The starting design was an 86-residue minibinder that lay with its second and third helices against a sensor histidine kinase from Planctobacterium marinum, possibly a single domain of that protein.

Target sequence: MKQRKDKIDFSSVLAAAVHDMKNSLSLMIQSIEELESTLREHGVGIKEAASIHYQAARLNTGLIQLLSLYRTQLDNLPLNIDEHYLDDFIDDVVAYNQNHINTRGIDLTIEQEEDLHWYFDQDLVNVLISDVIVNAIRYGKHKLIISAREVNNMLELIIEDDGPGYPDKMLDITKAEISQLDISTGRTGLGLFFARLIAEAHVSDDKKGAIELANGGRLGGGVFALRLP

Starting binder sequence: SERRRERKKKIRQMMDFFEYFLENNDDDDGSQNNFARFLLIMLDRLDKRDDDDGDDGFFPFLQPLFLFFVSNFAFDKFVEFLSLSS

A model of the two together, with the target as the first chain:
């Protein structure tokens, strides 16, 4: 009983969504070429701008459809899990974000257990943690705490900032559907959506990775927690 | 097969764009860079997979995500990249 009839439409819906997205991109490229020509001659691009907006909206709709159907495949995200020491990992993450930290004058505190090591996908976890740090710096004031410890046989990595915290609608990101995310501009849930997927792809002994968002903490701002089995 | 060679060519083309984007994005918006890094990691892992598995695997989902990224975050850089490729 390897395949069910209920899954027969997934490939055809995916193919249709990809086809629609490719068509929309082609029309956007054509509209950009026309816009460049029009701007050079007359400085007017309202028609071309409207066409670009329309094709972007169609791409967003198609992607929401695709991600809703793709969710079951994301449970099998191909991870490269290896042993990593958390001090080395945190040093790498901080180094990657050093320009943001320095430019904003961030007072960074690192609190980790000595000789802590864990089995996880450091490349993907670096990406998700970097996204959290970037947003914490952007919306924070001048303090950031990065903590790593083992709790109940789970790695716990926590990032706290001194900003205004997460909006209420983001606090339940563990149950949010992709269609509920504001992906257009600004502070979006898209990075946190992928953070949740990366965390949940880490599975060991029926335990599953997770993220948690909260407000308050030691700095009064946002609190992001990653837990990996 | 010829389909697998075309797929690898498309994967390489998408990777080339993300490498260009990460080198040339002057904006200090790390969220766009981190999304590009995620997609580049997934494309690189797909490019390095043994083709004996036979299935497209994760590829049918990466191409729409590439288009989403371009349309929402990287349109100007994509136009730049296309002009350098012509």
């Amino acid at each position: 009983m390897k395949q069910r009839k209920d899954k027969i439409d997934f490939s055809s819906v995916l193919a249709a969504a990809v086809h629609d997205m490719k068509n929309s991109l082609s029309l956007m490229i054509q509209s950009i070429e026309e816009l460049e020509s029009t701007l050079r001659e007359h400085g007017v691009g309202i028609k071309e701008a409207a066409s670009i907006h329309y094709q972007a909206a169609r791409l967003n709709t198609g992607l929401i459809q695709l991600l809703s159907l793709y969710r079951t495949q994301l449970d099998n995200l191909p991870l490269n899990i290896d042993e990593h020491y958390l001090d080395d990992f945190i040093d790498d993450v901080v180094a990657y974000n050093q320009n943001h930290i320095n430019t904003r004058g961030i007072d960074l505190t690192i609190e980790q257990e000595e000789d802590l090591h864990w089995y996880f996908d450091q490349d993907l976890v670096n990406v998700l943690i970097s996204d959290v740090i970037v947003n914490a710096i952007r919306y924070g004031k001048h303090k950031l705490i990065i903590s790593a410890r083992e709790v109940n046989n789970m790695l716990e990595l926590i990032i706290e900032d001194d900003g205004p915290g997460y909006p209420d609608k983001m606090l339940d990101i563990t149950k949010a559907e992709i269609s509920q995310l504001d992906i257009s501009t600004g502070r979006t849930g898209l990075g946190l959506f992928f953070a949740r997927l990366i965390a949940e792809a880490h599975v060991s002994d029926d335990k599953k990775g997770a993220i948690e968002l909260a407000n308050g903490g030691r700095l009064g701002g946002g609190v992001f927690a990653l837990r990996l089995p | 097969s010829e389909r697998r060679r075309e797929r690898k060519k498309k994967i390489r083309q998408m990777m080339d764009f993300f490498e260009y984007f990460l080198e040339n994005n002057d904006d200090d918006d790390g969220s766009q860079n981190n999304f590009a890094r995620f997609l580049l990691i997934m494309l690189d892992r797909l490019d390095k997979r043994d083709d004996d598995d036979g299935d497209d695997g994760f590829f049918p989902f990466l191409q729409p995500l590439f288009l989403f990224f371009v349309s929402n975050f990287a349109f100007d850089k994509f136009v730049e990249f296309l002009s350098l490729s012509s």

All structures and effects described here were computed, and none was confirmed by experiment. On binder helix 2, Phe35 and Phe38 covered a hydrophobic patch around target Phe194, while Arg45 formed salt bridges with target Asp121 and Asp123. Helix 3 ran along a largely nonpolar surface that included target Met21, Leu63 and Leu66.

In trial 1, under S31H, R37L, I41K and F68I, the predicted interaction was strongly disfavoured. The original side chains had hydrogen-bonded to target Asp131 and Asn126 and touched its Leu124 and Leu63. The variant could not be placed reliably, so its contacts were unknown, and the start remained the working design.

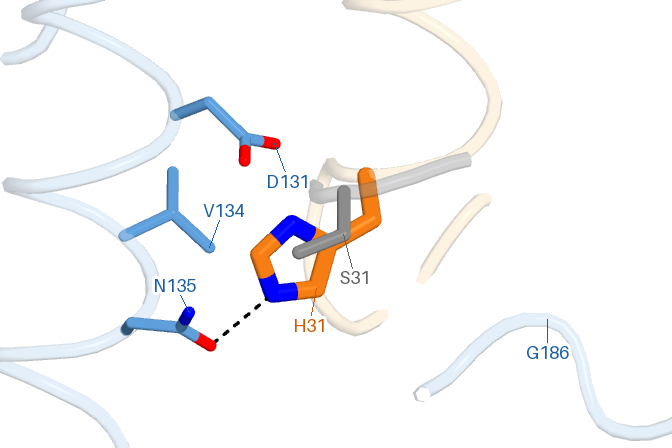
S31H near target Asp131 and Asn135, with the old side chain gray, the new one orange and target residues blue. These views use one predicted model apiece and draw its polar contacts as dashes; a bond that most other predictions lack is treated as absent in the text.

Under D28E, I41T and V70A in trial 2, predicted affinity went down sharply, and the set was discarded. No dependable binding mode emerged. Binder Ile41 had rested against target Asp123 and Leu124, where a smaller, polar threonine might fit less well, but its effect was not isolated.

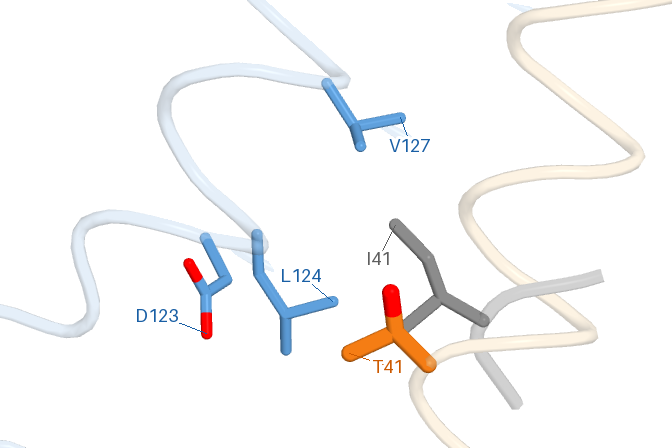
I41T beside target Asp123, Leu124 and Val127.

Trial 3 introduced F35T, R45S and N72T, which greatly lowered predicted affinity and were not kept. The binder's position became uncertain. Serine could not reproduce the salt bridges of binder Arg45, and threonine offered target Leu190 and Phe194 far less nonpolar surface than a phenyl ring. The hydrogen bond from binder Asn72 to target Asn60 may also have suffered.

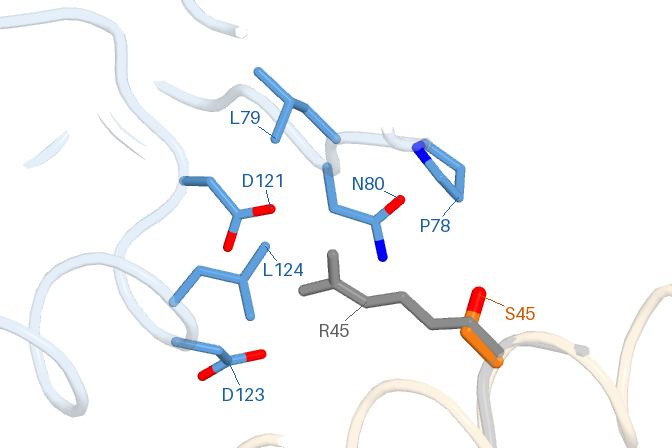
R45S, laid onto the earlier design's pose, near target Pro78, Asp121 and Asp123.

With S31Q, N34Y and R45L applied in trial 4, modelled binding was much reduced, leaving the working design unchanged. Again no reliable arrangement was found. A second loss involving binder Arg45 suggested that its charge mattered, although the larger side chains introduced near target Asp131 could also have been responsible.

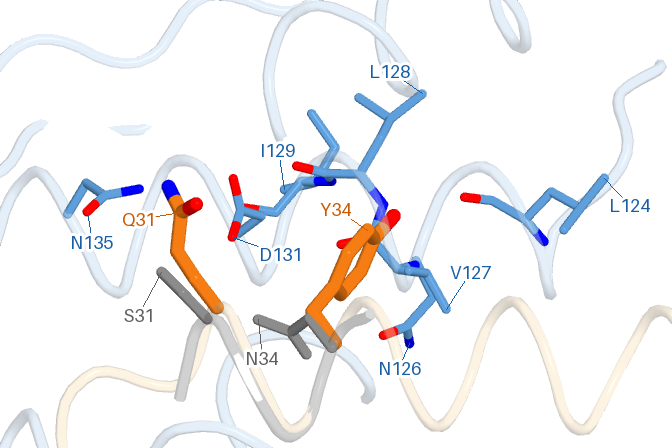
N34Y and S31Q, laid onto the earlier design's pose, near target Val127, Asp131 and Asn135.

Introduced in trial 5, F35L, G57K and P64L improved the predicted affinity and were carried forward. Binder Leu64 kept proline's contacts with target Met21 and Leu66 and also reached Leu63 and Tyr70. Leucine plausibly filled this hydrophobic site better and suited a helix better. The credit could not be assigned, however, since binder Lys57 newly met target Phe10, while Leu35 retained the partners of the ring it replaced.

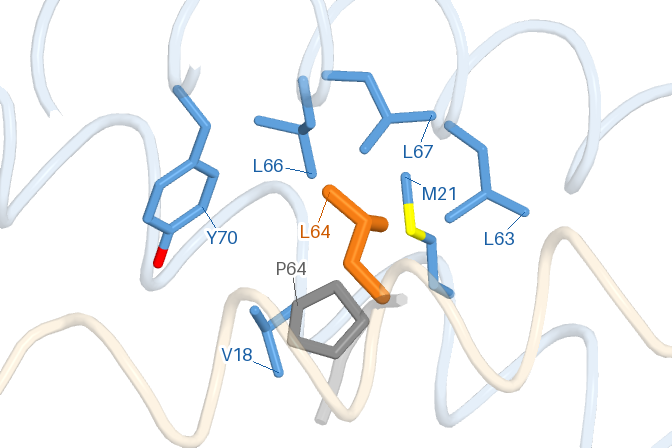
P64L among target Met21, Leu63, Leu66 and Tyr70.

With Q32L and L35F in place in trial 6, predicted binding rose, and both entered the working design. Binder Gln32 had made no lasting contact, whereas Leu32 lay against target Arg187, whose long side chain offers some nonpolar surface. That arginine also gained a salt bridge to binder Asp29. The restored Phe35 touched target Leu190 and Phe194, as leucine had.

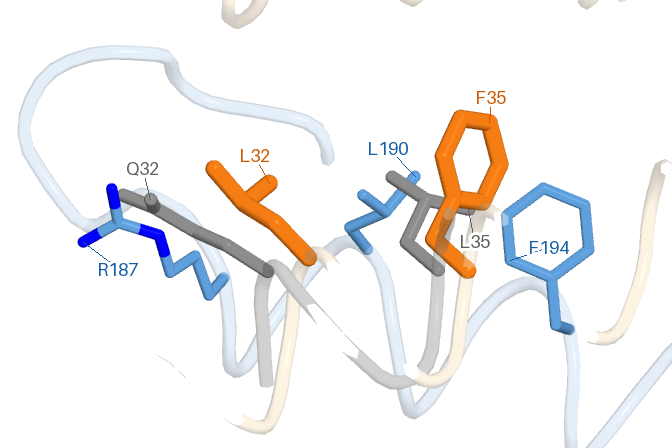
L35F and Q32L with target Arg187, Leu190 and Phe194.

In trial 7, under S31E, N34T, I41N and F78M, the computed interaction was heavily disfavoured, and the variant was dropped. Its placement was too uncertain to read contacts from. Binder Ser31 had hydrogen-bonded to target Asp131, so glutamate may have brought like charges together, while asparagine removed hydrophobic character from binder position 41.

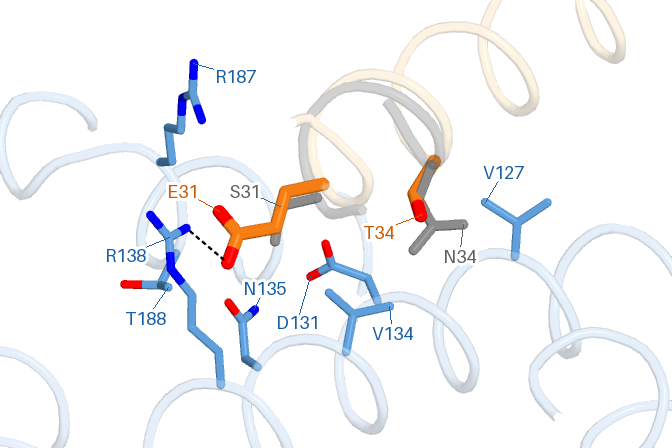
S31E and N34T near target Val127, Asp131 and Arg187.

Under F35L alone in trial 8, predicted affinity held about steady, and the working design kept Phe35. Either side chain covered target Leu190 and Phe194, so an aromatic ring appeared unnecessary. This also pointed to Q32L as the likelier source of the gain in trial 6.

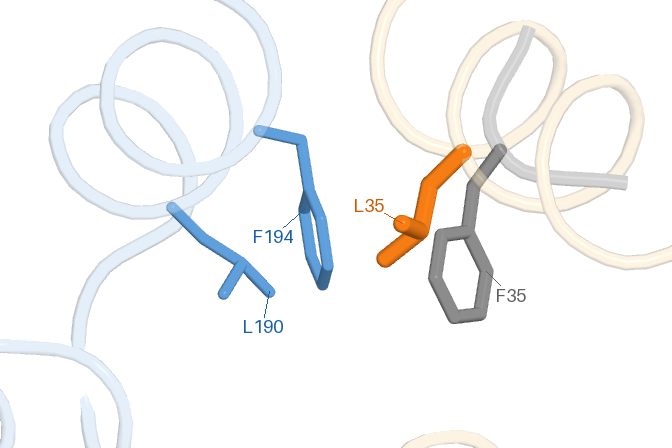
F35L beside target Leu190 and Phe194.

Trial 9 combined K10E, Q63S, L67V and F73Y, which raised predicted affinity and were all retained. Charge reversal gave binder Glu10, on helix 1, a salt bridge with target Lys22 where lysine had had no stable partner. Binder position 67 moved from target Met21 to Leu59 and Leu63. Binder Ser63 only grazed target Val18, and Tyr73 kept the existing contact with target Leu190. The new charge pair and the repacking were both plausible contributors.

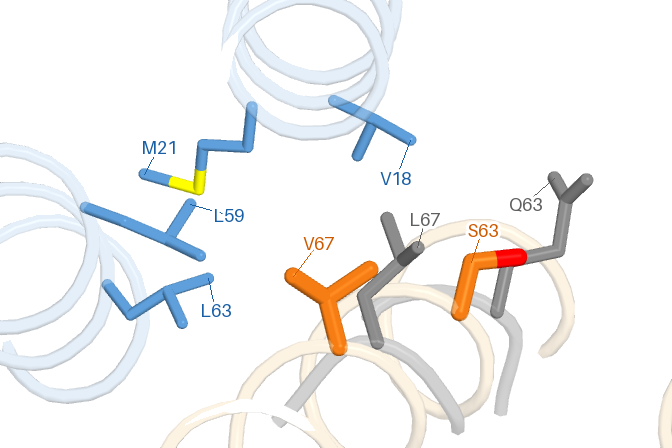
L67V and Q63S with target Val18, Met21, Leu59 and Leu63.

With L64F applied in trial 10, modelled binding was reduced, so leucine stayed. The ring kept leucine's partners and added target Gly62 and Leu63, but binder Phe61 lost target Leu67, and binder Leu65 exchanged target Phe193 for Phe194. The extra bulk may have disturbed its neighbours' fit.

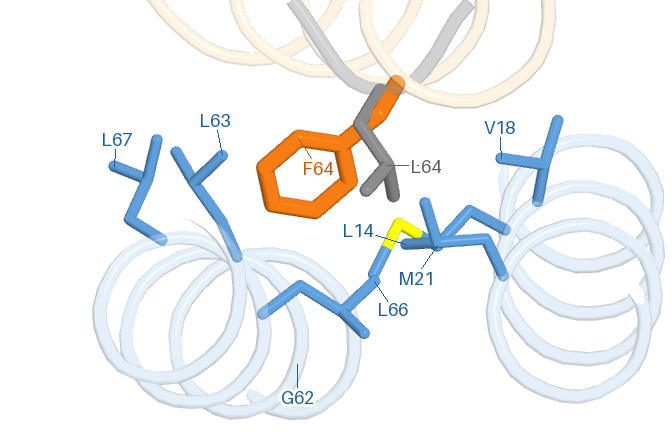
L64F among target Val18, Met21, Gly62, Leu63, Leu66 and Leu67.

Introduced alone in trial 11, F75A gave a better predicted affinity and joined the working design. Binder Phe75 had touched target Leu25, Met28, Ile29 and Ile32, whereas alanine made no persistent contact. Elsewhere, hydrogen bonds formed from the binder's Asp28 backbone to target His100 and from its Asn34 to target Asp131, and its Phe35 reached target Phe193. The local contacts did not explain the gain, though removing the ring may have let the rest of the binder settle.

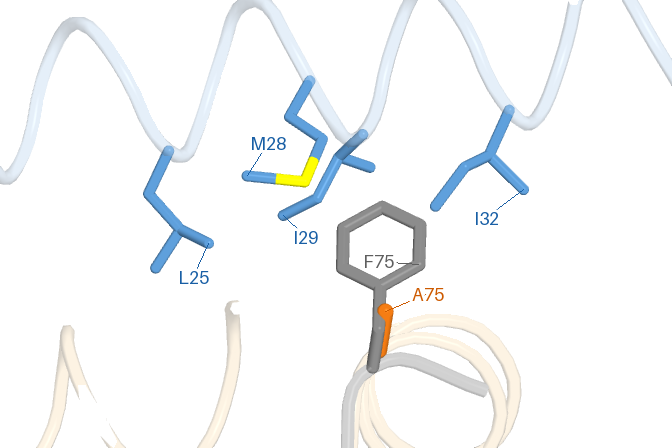
F75A near target Leu25, Met28, Ile29 and Ile32.

In trial 12, under M42L, F58I, L64P and F68Y, the predicted interaction was strongly disfavoured, and none was kept. Binder positions 42 and 58 both lost target Leu77, and Pro64 gave up target Met21, Leu66 and Leu67. Binder Tyr68 traded target Ile64 and Leu181 for Asn60 and Leu190. Thinner hydrophobic packing across several sites was a likely cause.

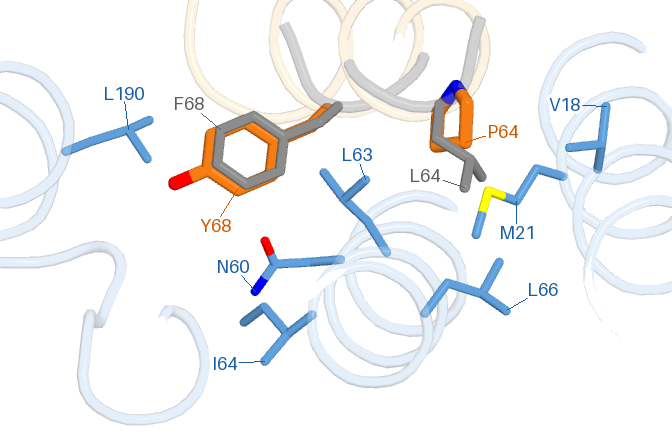
L64P and F68Y with target Met21, Asn60, Leu63, Ile64 and Leu190.

Under E10L and F58I in trial 13, predicted affinity went down, and the working design stood. Binder Leu10 could not form the salt bridge to target Lys22. Binder Ile58 still reached target Leu74 and Pro78 but no longer Asn76 or Leu77 in the same loop. Either loss could have accounted for the decline.

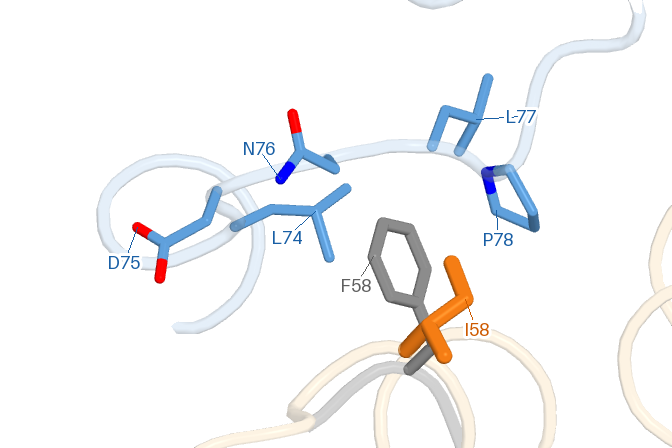
F58I beside target Leu74, Asn76, Leu77 and Pro78.

Trial 14 brought R37M, F38M and K57H, which greatly lowered predicted affinity and were rejected. Binder Met37 lacked arginine's hydrogen bonds to target Tyr96 and Asn126. Binder Met38 kept target Phe194 and Ile198 and gained Val127, but lost Leu77 and Leu124. New hydrogen bonds from binder His57 to target Ser11 and Tyr70 apparently did not compensate.

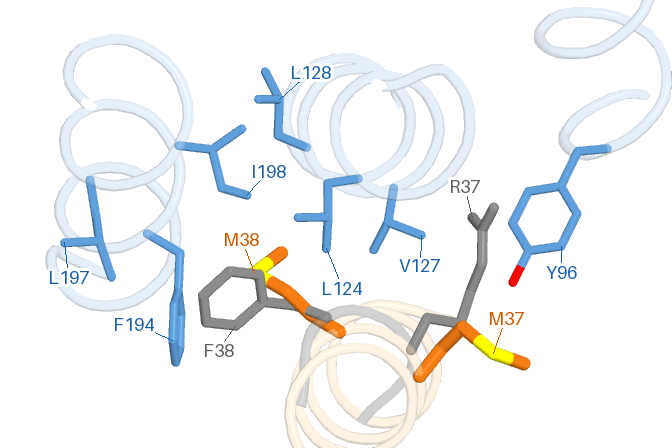
F38M and R37M with target Tyr96, Leu124, Val127, Phe194 and Ile198.

With D29S, I41H and F68N applied in trial 15, modelled binding was much reduced, and the substitutions were discarded. Binder Ser29 lost aspartate's salt bridges to target Arg138 and Arg187, and binder His41 no longer touched target Leu124. Binder Asn68 left the hydrophobic site formed by target Leu63, Ile64 and Leu181. The whole binder also shifted, so these losses could not be weighed separately.

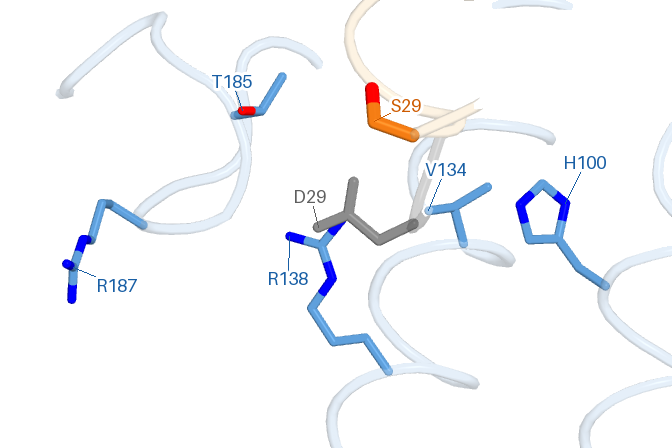
D29S near target His100, Val134, Arg138 and Arg187.

The best design overall came from trial 11 and was predicted to bind far better than the start. It carried K10E, Q32L, G57K, Q63S, P64L, L67V, F73Y and F75A.

Final binder sequence: SERRRERKKEIRQMMDFFEYFLENNDDDDGSLNNFARFLLIMLDRLDKRDDDDGDDKFFPFLSLLFVFFVSNYAADKFVEFLSLSS

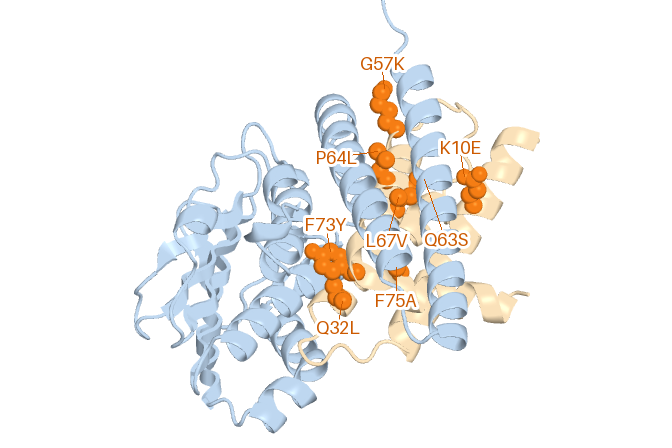
The final complex, with the target pale blue, the binder pale orange and side chains that differ from the start as orange spheres.

Taken together, the predictions favoured a hydrophobic interface on helices 2 and 3, bordered by complementary charges. On helix 2, this meant phenylalanine or leucine at position 35, with Phe38, Ile41 and Met42 gathered around target Leu124. On helix 3, it meant Phe58 against the target loop containing Leu77, leucine at position 64, and Phe68 beside target Leu63 and Ile64. At the edges, the favoured binder set Glu10 against target Lys22, Asp29 and Leu32 against target Arg187, Arg45 against target Asp121 and Asp123, and Arg37 within hydrogen-bonding reach of target Tyr96 and Asn126.

Most of these preferences were inferred from grouped substitutions, which argued against removing those charges or placing polar side chains at binder positions 41 and 68. Single substitutions argued against excess bulk: the predictions preferred leucine to phenylalanine at binder position 64 and alanine to phenylalanine at position 75, even though the ring touched more of the target in both places.